# Substitutions in a minibinder against a nuclear transport factor 2 family protein

Target, a nuclear transport factor 2 family protein from Rhodospirillales: MQNQAADVAGVQACIRAYLDGLYKGDTDLLFKTAFHPDARMNAADVGGERIHWTMAEFEKVILERGSPEAAGYPRKERIVSIDFAGPDTANVKVEVLVGLRDFTDLLACIRIDGGWKIIAKTYCLTREFATKEDVLAAVA

Starting design, a 76-residue minibinder: MKFEDGQDVVIAPDPDDPGIYFLILFYDDGSAKVYFMDAEELKKVFKEGSKNYNVEFEDPGEEDEDVIDFILKEKN

Folding the sequences together gives this model.
């Protein structure tokens, strides 16, 4: 049935946990709700650095970095599209602001044990602002 | 964007994001693609596309009547 291949609400819930977790620095939302524990995070170049992280490495970065919310940054994100290969397999394109930086994420998701999880994040830096004031002006 | 010949399409308002719609394209292999669009983006898709598709509107409210009427007119 066509509805089985397009569980939009389930995917949205997973992605919302991811976005909330990023903004709040909430490691339970990120690593218990949104990401599968075996997920990997990759970028070819973010500020001159190749990213190739496990979830444990990403968690350490989140804990050291502090949250965008606590630092007073605004929130801006959107789900651009979901590409369902079948009832338990999807790729999600997301645009997200994290502090001074805009990213585009390609999030590979699986439905396992009745819930959706991100199993891979491949992403790129699309814009970097010089100051918080510049970010606030762009979001307004 | 291009619809496949006889494409099954569902349009529904996003309950989490007022003014945004799901545009869901279903394919013969069982896959589906979901786009998130406002009313103007949605109108543009149907204005420019082929007319050989099957569209269903799910859970529309009164505020969605304008975009629905536009799309039905374009299909004709």
């Amino acid at each position: 049935m066509q509805n089985q291949a397009a569980d939009v609400a389930g995917v949205q819930a997973c992605i919302r946990a991811y976005l909330d977790g990023l903004y709040k620095g909430d490691t339970d939302l990120l690593f218990k709700t949104a990401f599968h524990p075996d997920a990997r995070m990759n970028a070819a170049d973010v500020g001159g650095e190749r990213i190739h992280w496990t979830m444990a490495e990403f968690e350490k970065v989140i804990l050291e970095r502090g949250s965008p919310e606590a630092a007073g940054y605004p929130r801006k994100e959107r789900i651009v599209s979901i590409d369902f290969a079948g009832p338990d397999t999807a790729n999600v394109k997301v645009e997200v602001l994290v502090g001074l930086r805009d990213f585009t994420d390609l999030l590979a998701c699986i439905r396992i044990d009745g819930g959706w999880k991100i199993i891979a994040k491949t992403y790129c830096l699309t814009r970097e602002f010089a100051t918080k004031e510049d970010v606030l002006a762009a979001v307004a | 964007m291009k619809f496949e010949d006889g494409q099954d399409v569902v349009i529904a308002p996003d309950p989490d994001d007022p003014g945004i719609y799901f545009l869901i394209l279903f394919y013969d292999d069982g896959s589906a693609k979901v786009y998130f669009m406002d009313a103007e983006e949605l109108k543009k898709v149907f204005k420019e596309g082929s007319k050989n598709y099957n569209v269903e509107f799910e859970d529309p409210g009164e505020e969605d009547e304008d975009v629905i009427d536009f799309i039905l007119k374009e299909k004709n």

The site comprises a target helix bearing V8 and Q12, a strand from R78 to A85, and nearby loops. The binder's third strand pairs with that strand, A32 and V34 making backbone hydrogen bonds to target F84 and I82. Binder F22 and F36 rest against the helix, and D14 hydrogen-bonds to target Q12.

All structures and outcomes here are computed predictions, untested by experiment. Each variant is built on the running best and compared with it.

## 1. G30→M

G30→M, in a binder loop, comes out ahead in the prediction. Glycine only grazes target A85 and G86, whereas methionine packs against target P87. Its flexible, nonpolar side chain plausibly suits the proline ring. This variant becomes the running best.

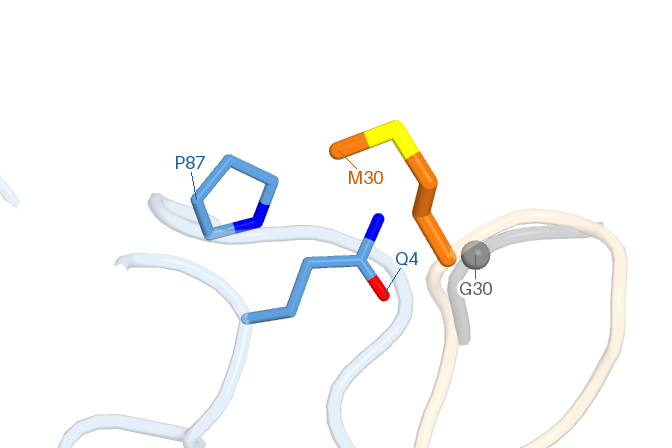
G30→M near target Q4 and P87, with the old side chain gray, the new one orange and target residues blue. Here and below, any dashes link polar atoms that lie close in one sampled model; only those that persist from model to model count as bonds in the text.

## 2. M30→D

With M30→D, predicted binding is weaker. Aspartate gives up the contact with target P87 and only brushes A5, A85 and G86. A short, charged side chain seems a poor match for this largely nonpolar patch, and M30 stays.

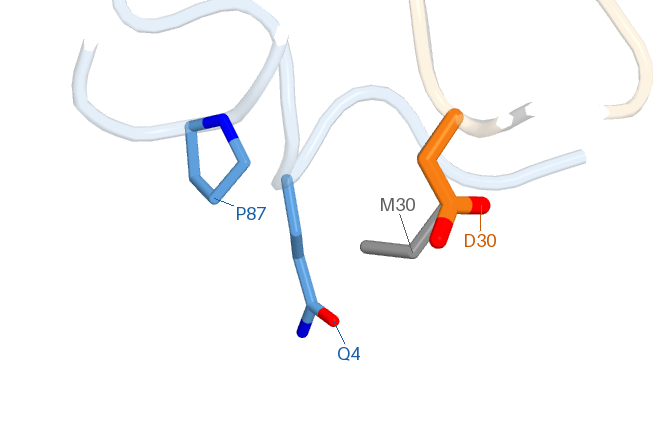
M30→D beside target Q4 and P87.

## 3. I24→V and F36→Y

Predicted affinity falls sharply with I24→V and F36→Y together. Position 24, on the second strand, has no stable target contact with either residue. Y36 keeps the contacts with target I79, V80 and I82, but hydrogen-bonds to Q12 instead of packing against it. Binder F26 also loses target M1. Either substitution could be responsible, and both are dropped.

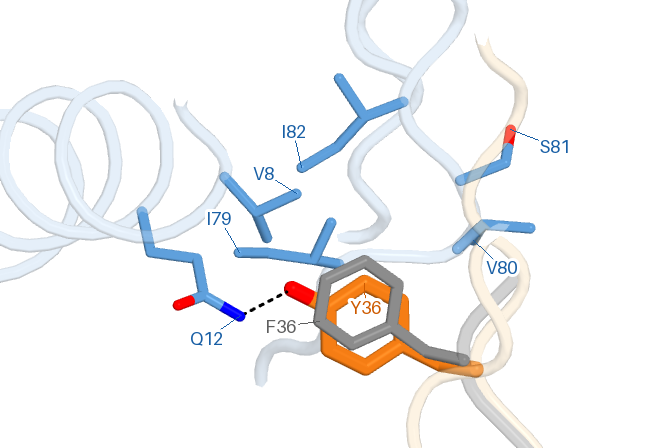
F36→Y with target V8, Q12 and I79 to I82.

## 4. S31→N

S31→N, on the third strand, is predicted to be advantageous. Serine packs against target A85, while asparagine only skims F84 and A85. Neighboring binder M30, however, gains packing against target G86, so the benefit may come indirectly from how the loop sits. N31 joins M30 in the running best.

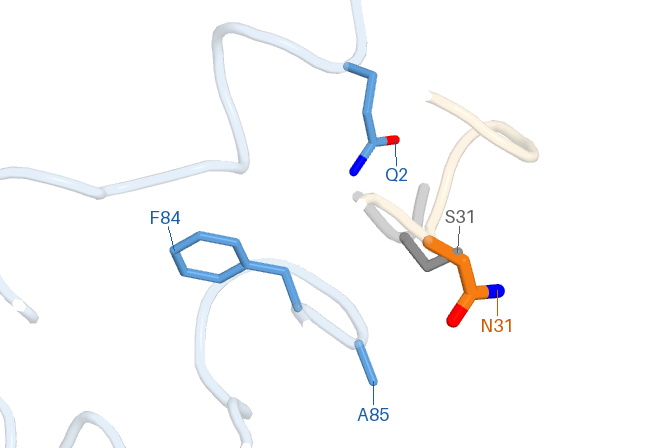
S31→N near target Q2, F84 and A85.

## 5. V34→M

V34→M comes out far behind in the prediction. The backbone hydrogen bond to target I82 survives, but the side chain trades target F84 for V8 and I82. Valine is compact and favors strands, and it may fit this central position better than a long, flexible chain. V34 stays.

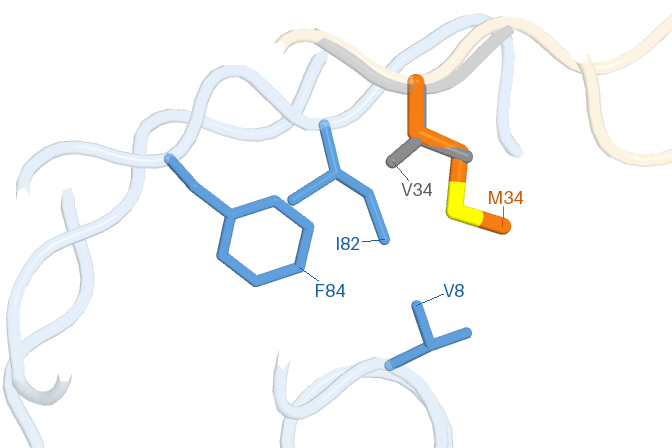
V34→M among target V8, I82 and F84.

## 6. F22→Y

F22→Y, on the second strand, lowers predicted affinity. Both rings pack against target V8 and Q12, and tyrosine adds a hydrogen bond to Q12. That bond may not repay the cost of taking the hydroxyl out of water. The running best is unchanged.

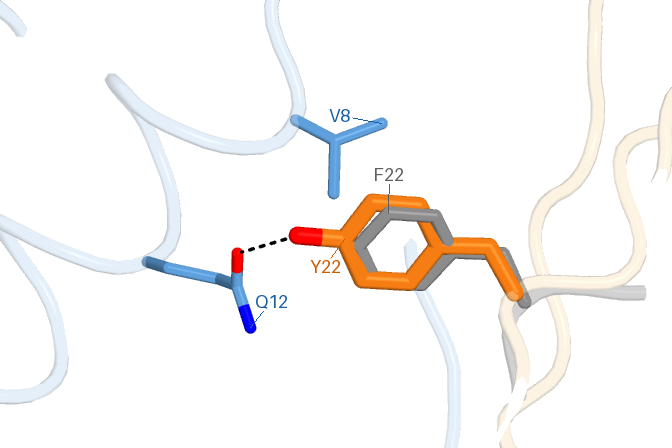
F22→Y against target V8 and Q12.

## 7. M30→G and N31→T

Combining M30→G with N31→T makes predicted binding much weaker. M30 both packs against target G86 and forms a backbone hydrogen bond with it; glycine keeps neither contact. T31 gains packing against target A85. The loss agrees with the earlier preference for methionine over glycine, though threonine may contribute. Neither is kept.

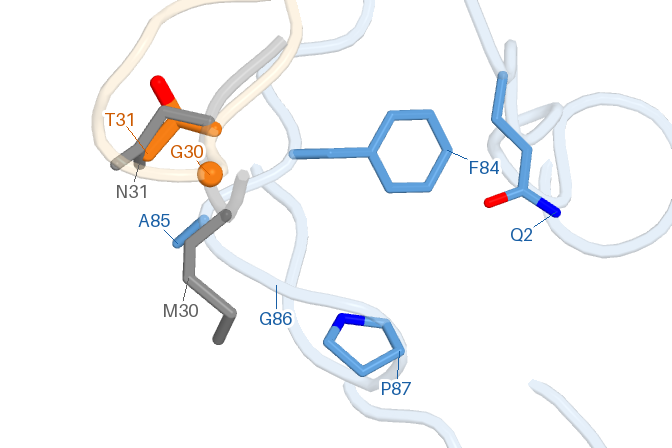
M30→G and N31→T with target Q2 and F84 to P87.

## 8. M30→F

M30→F is predicted to be damaging. Phenylalanine retains the backbone hydrogen bond to target G86 but loses the packing there. Being nonpolar appears insufficient: a rigid ring may be unable to follow the target loop as methionine does. M30 remains.

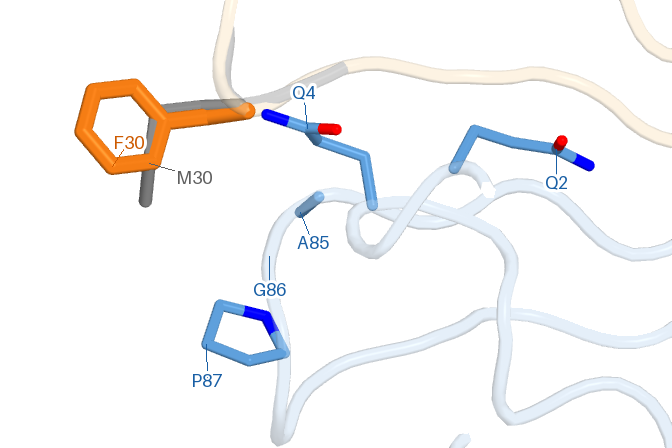
M30→F near target Q2, Q4 and A85 to P87.

## 9. V34→L and E58→M

The pair V34→L and E58→M falls behind in the prediction and is discarded. Leucine keeps the backbone bond to target I82 but, like methionine at 34, reaches target V8 and leaves F84. Position 58, on the fourth strand, has no lasting target contact before or after. This points toward position 34 without isolating it.

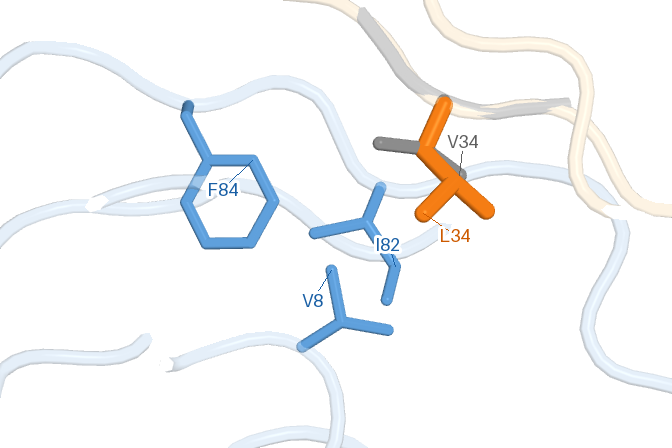
V34→L among target V8, I82 and F84.

## 10. E58→R

E58→R leaves predicted affinity about level. Glutamate has no stable target contact, whereas the longer arginine packs against target N3 and hydrogen-bonds to it. Binder D8 also picks up target M1. These peripheral contacts seem to add little, and E58 is retained.

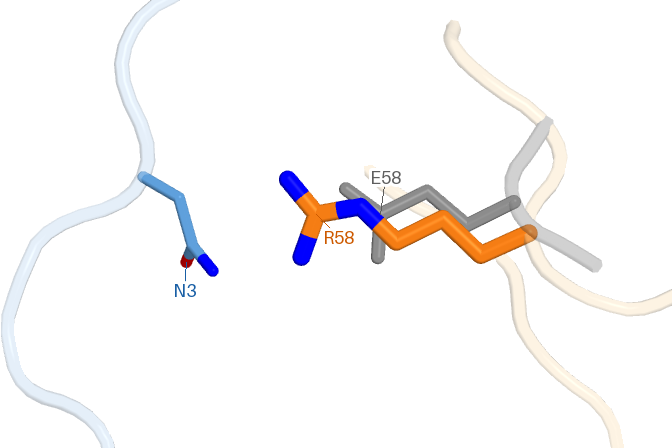
E58→R beside target N3.

## 11. M30→Y

Predicted affinity drops steeply with M30→Y. Like phenylalanine, tyrosine holds the backbone bond to target G86 without packing against it, again suggesting that a ring fits poorly. The contacts do not explain why tyrosine costs more. Methionine stays.

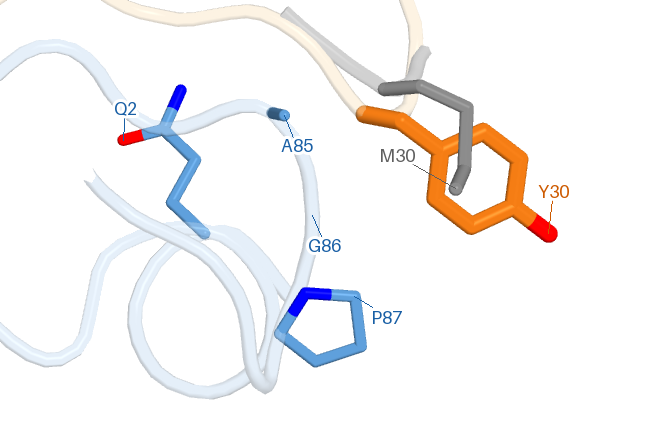
M30→Y near target Q2 and A85 to P87.

## 12. F36→R

F36→R gives weaker predicted binding and is set aside. Arginine preserves the backbone hydrogen bond to target V80 and the packing on I79, but loses Q12 and I82. A narrow, charged side chain probably fills this mostly nonpolar space between helix and strand less well than a ring.

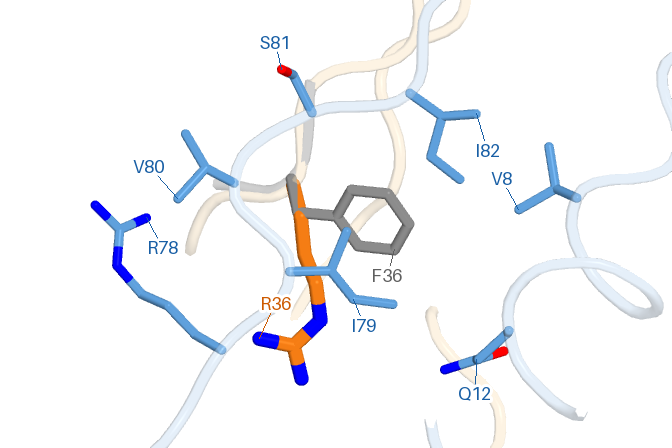
F36→R with target V8, Q12 and R78 to I82.

## 13. N31→R

N31→R is predicted to be tolerated, with no clear gain. Arginine packs against target A85, which asparagine only skims, while binder M30 loses its backbone bond to target G86. The two changes may offset each other. The running best keeps N31.

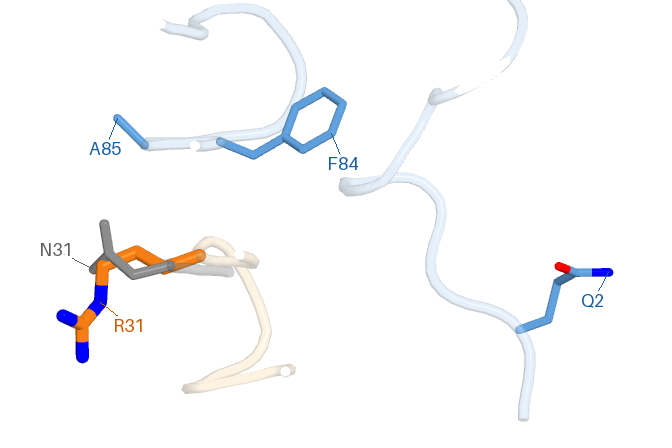
N31→R near target Q2, F84 and A85.

## 14. D28→Q and D29→E

Together, D28→Q and D29→E come out well behind in the prediction. Position 28, ending the second strand, has no stable target contact either way, and loop position 29 merely shifts a glancing touch from target Q2 to A85. As binder N31 gains packing on target A85, M30 loses its backbone bond to G86. The aspartates may shape this turn, but N31→R loses the same bond without penalty, so that loss alone is no explanation. Both aspartates stay.

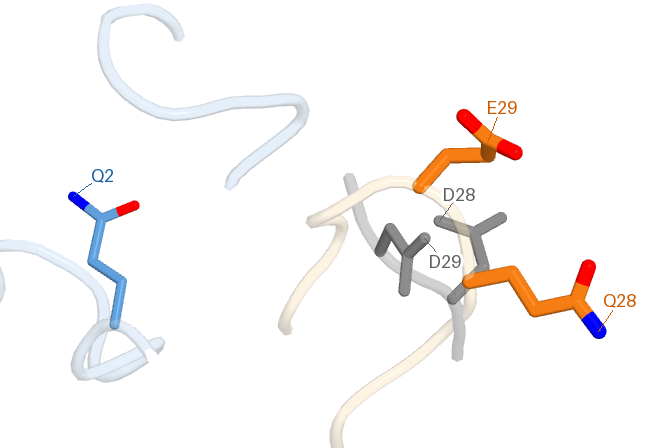
D28→Q and D29→E near target Q2.

## 15. A32→V

A32→V makes little difference to predicted binding. Both residues engage target F84 through a backbone hydrogen bond, which either side chain apparently allows. A salt bridge appears elsewhere, between binder E41 and target R78, without net benefit. A32 is retained.

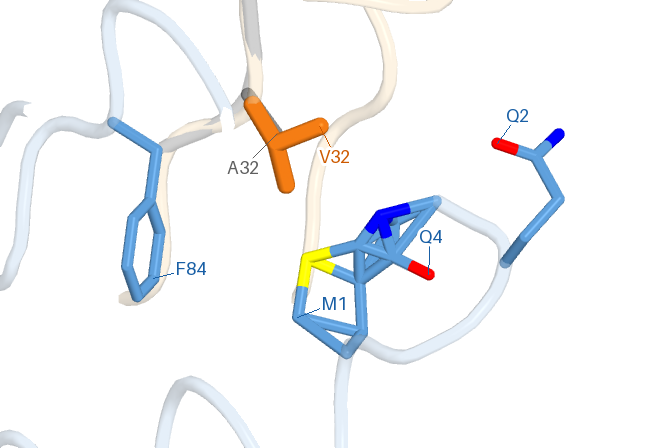
A32→V with target M1, Q2, Q4 and F84.

## 16. Y35→F

Predicted affinity falls with Y35→F, on the third strand. Both rings pack against target S81, so the contacts leave the value of the hydroxyl unexplained. Y35 stays.

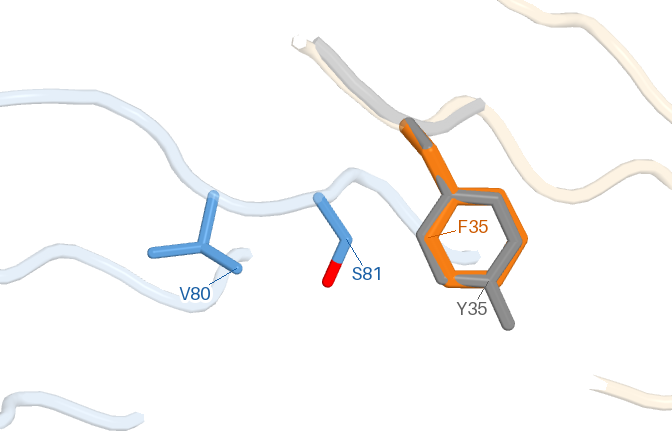
Y35→F beside target V80 and S81.

## 17. F22→Q and I24→F

With F22→Q and I24→F, predicted binding is stronger. Q22 only grazes target V8 and Q12, where F22 was packed, while F24 packs against target Q4 and V8, which I24 did not stably reach. In effect, the ring moves along the second strand to cover an earlier turn of the target helix. Binder D16 gains target Q12, and F36 shifts from Q12 to V8. The substitutions cannot be credited separately, and both enter the running best.

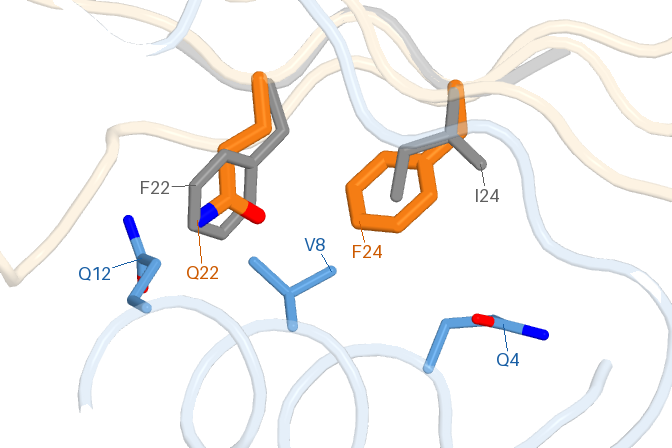
F22→Q and I24→F against target Q4, V8 and Q12.

## 18. Q22→A and V34→P

Q22→A with V34→P is predicted to be severely damaging, and no reliable binding arrangement emerges. Proline lacks the backbone NH used in strand pairing, so it likely disrupts the pairing with target I82. Alanine replaces a residue only lightly touching target V8 and Q12, but its share is unknown. Neither is kept.

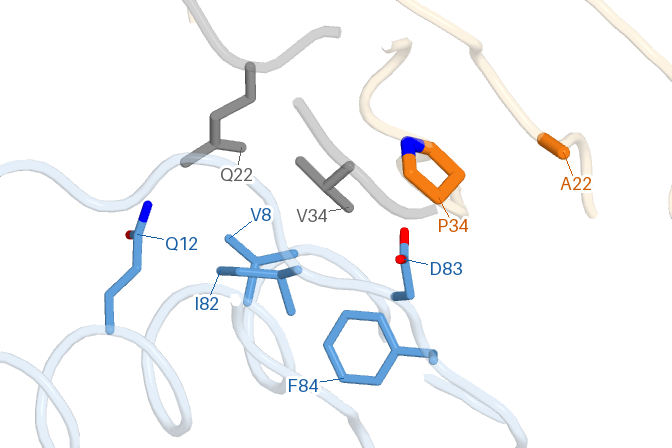
Q22→A and V34→P with target V8, Q12 and I82 to F84.

## The best design

Variant 17 is best overall, carrying F22→Q, I24→F, G30→M and S31→N. It comes out far ahead of the starting design in the prediction, and its interface is modelled with confidence.

Final sequence: MKFEDGQDVVIAPDPDDPGIYQLFLFYDDMNAKVYFMDAEELKKVFKEGSKNYNVEFEDPGEEDEDVIDFILKEKN

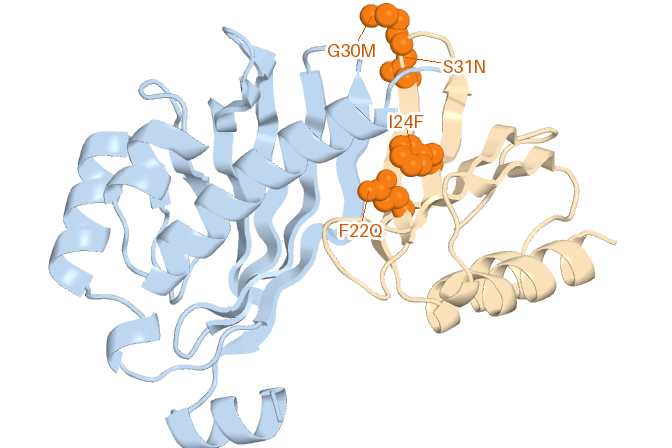
The whole final complex, with the target pale blue, the binder pale orange and side chains that differ from the start as orange spheres.

## What this target wants from a binder

The predictions favor a binder that pairs with the target's strand and covers the adjacent helix. Backbone hydrogen bonds link binder M30, A32, V34 and F36 to target G86, F84, I82 and V80, respectively. Along this stretch, the favored side chains are flexible methionine at 30, compact valine at 34 against target F84, tyrosine at 35 against S81, and phenylalanine at 36 against V8, I79 and I82. Asparagine or arginine serves at 31, and alanine or valine at 32.

On the helix side, the predictions favor phenylalanine at 24, against target Q4 and V8, combined with glutamine at 22. Binder F26 covers target M1 and Q4, D14 hydrogen-bonds to Q12, and D16 forms a salt bridge with R16, though these three binder positions were never varied.

The predictions disfavor glycine, aspartate or aromatic rings at 30, methionine at 34, arginine at 36 and phenylalanine at 35. Leucine or proline at 34, tyrosine at 36 and replacement of the aspartates at 28 and 29 also look unfavorable, although each was tried only in a pair. Extra polar contacts with target N3, Q12 or R78 do not in themselves make predicted binding stronger.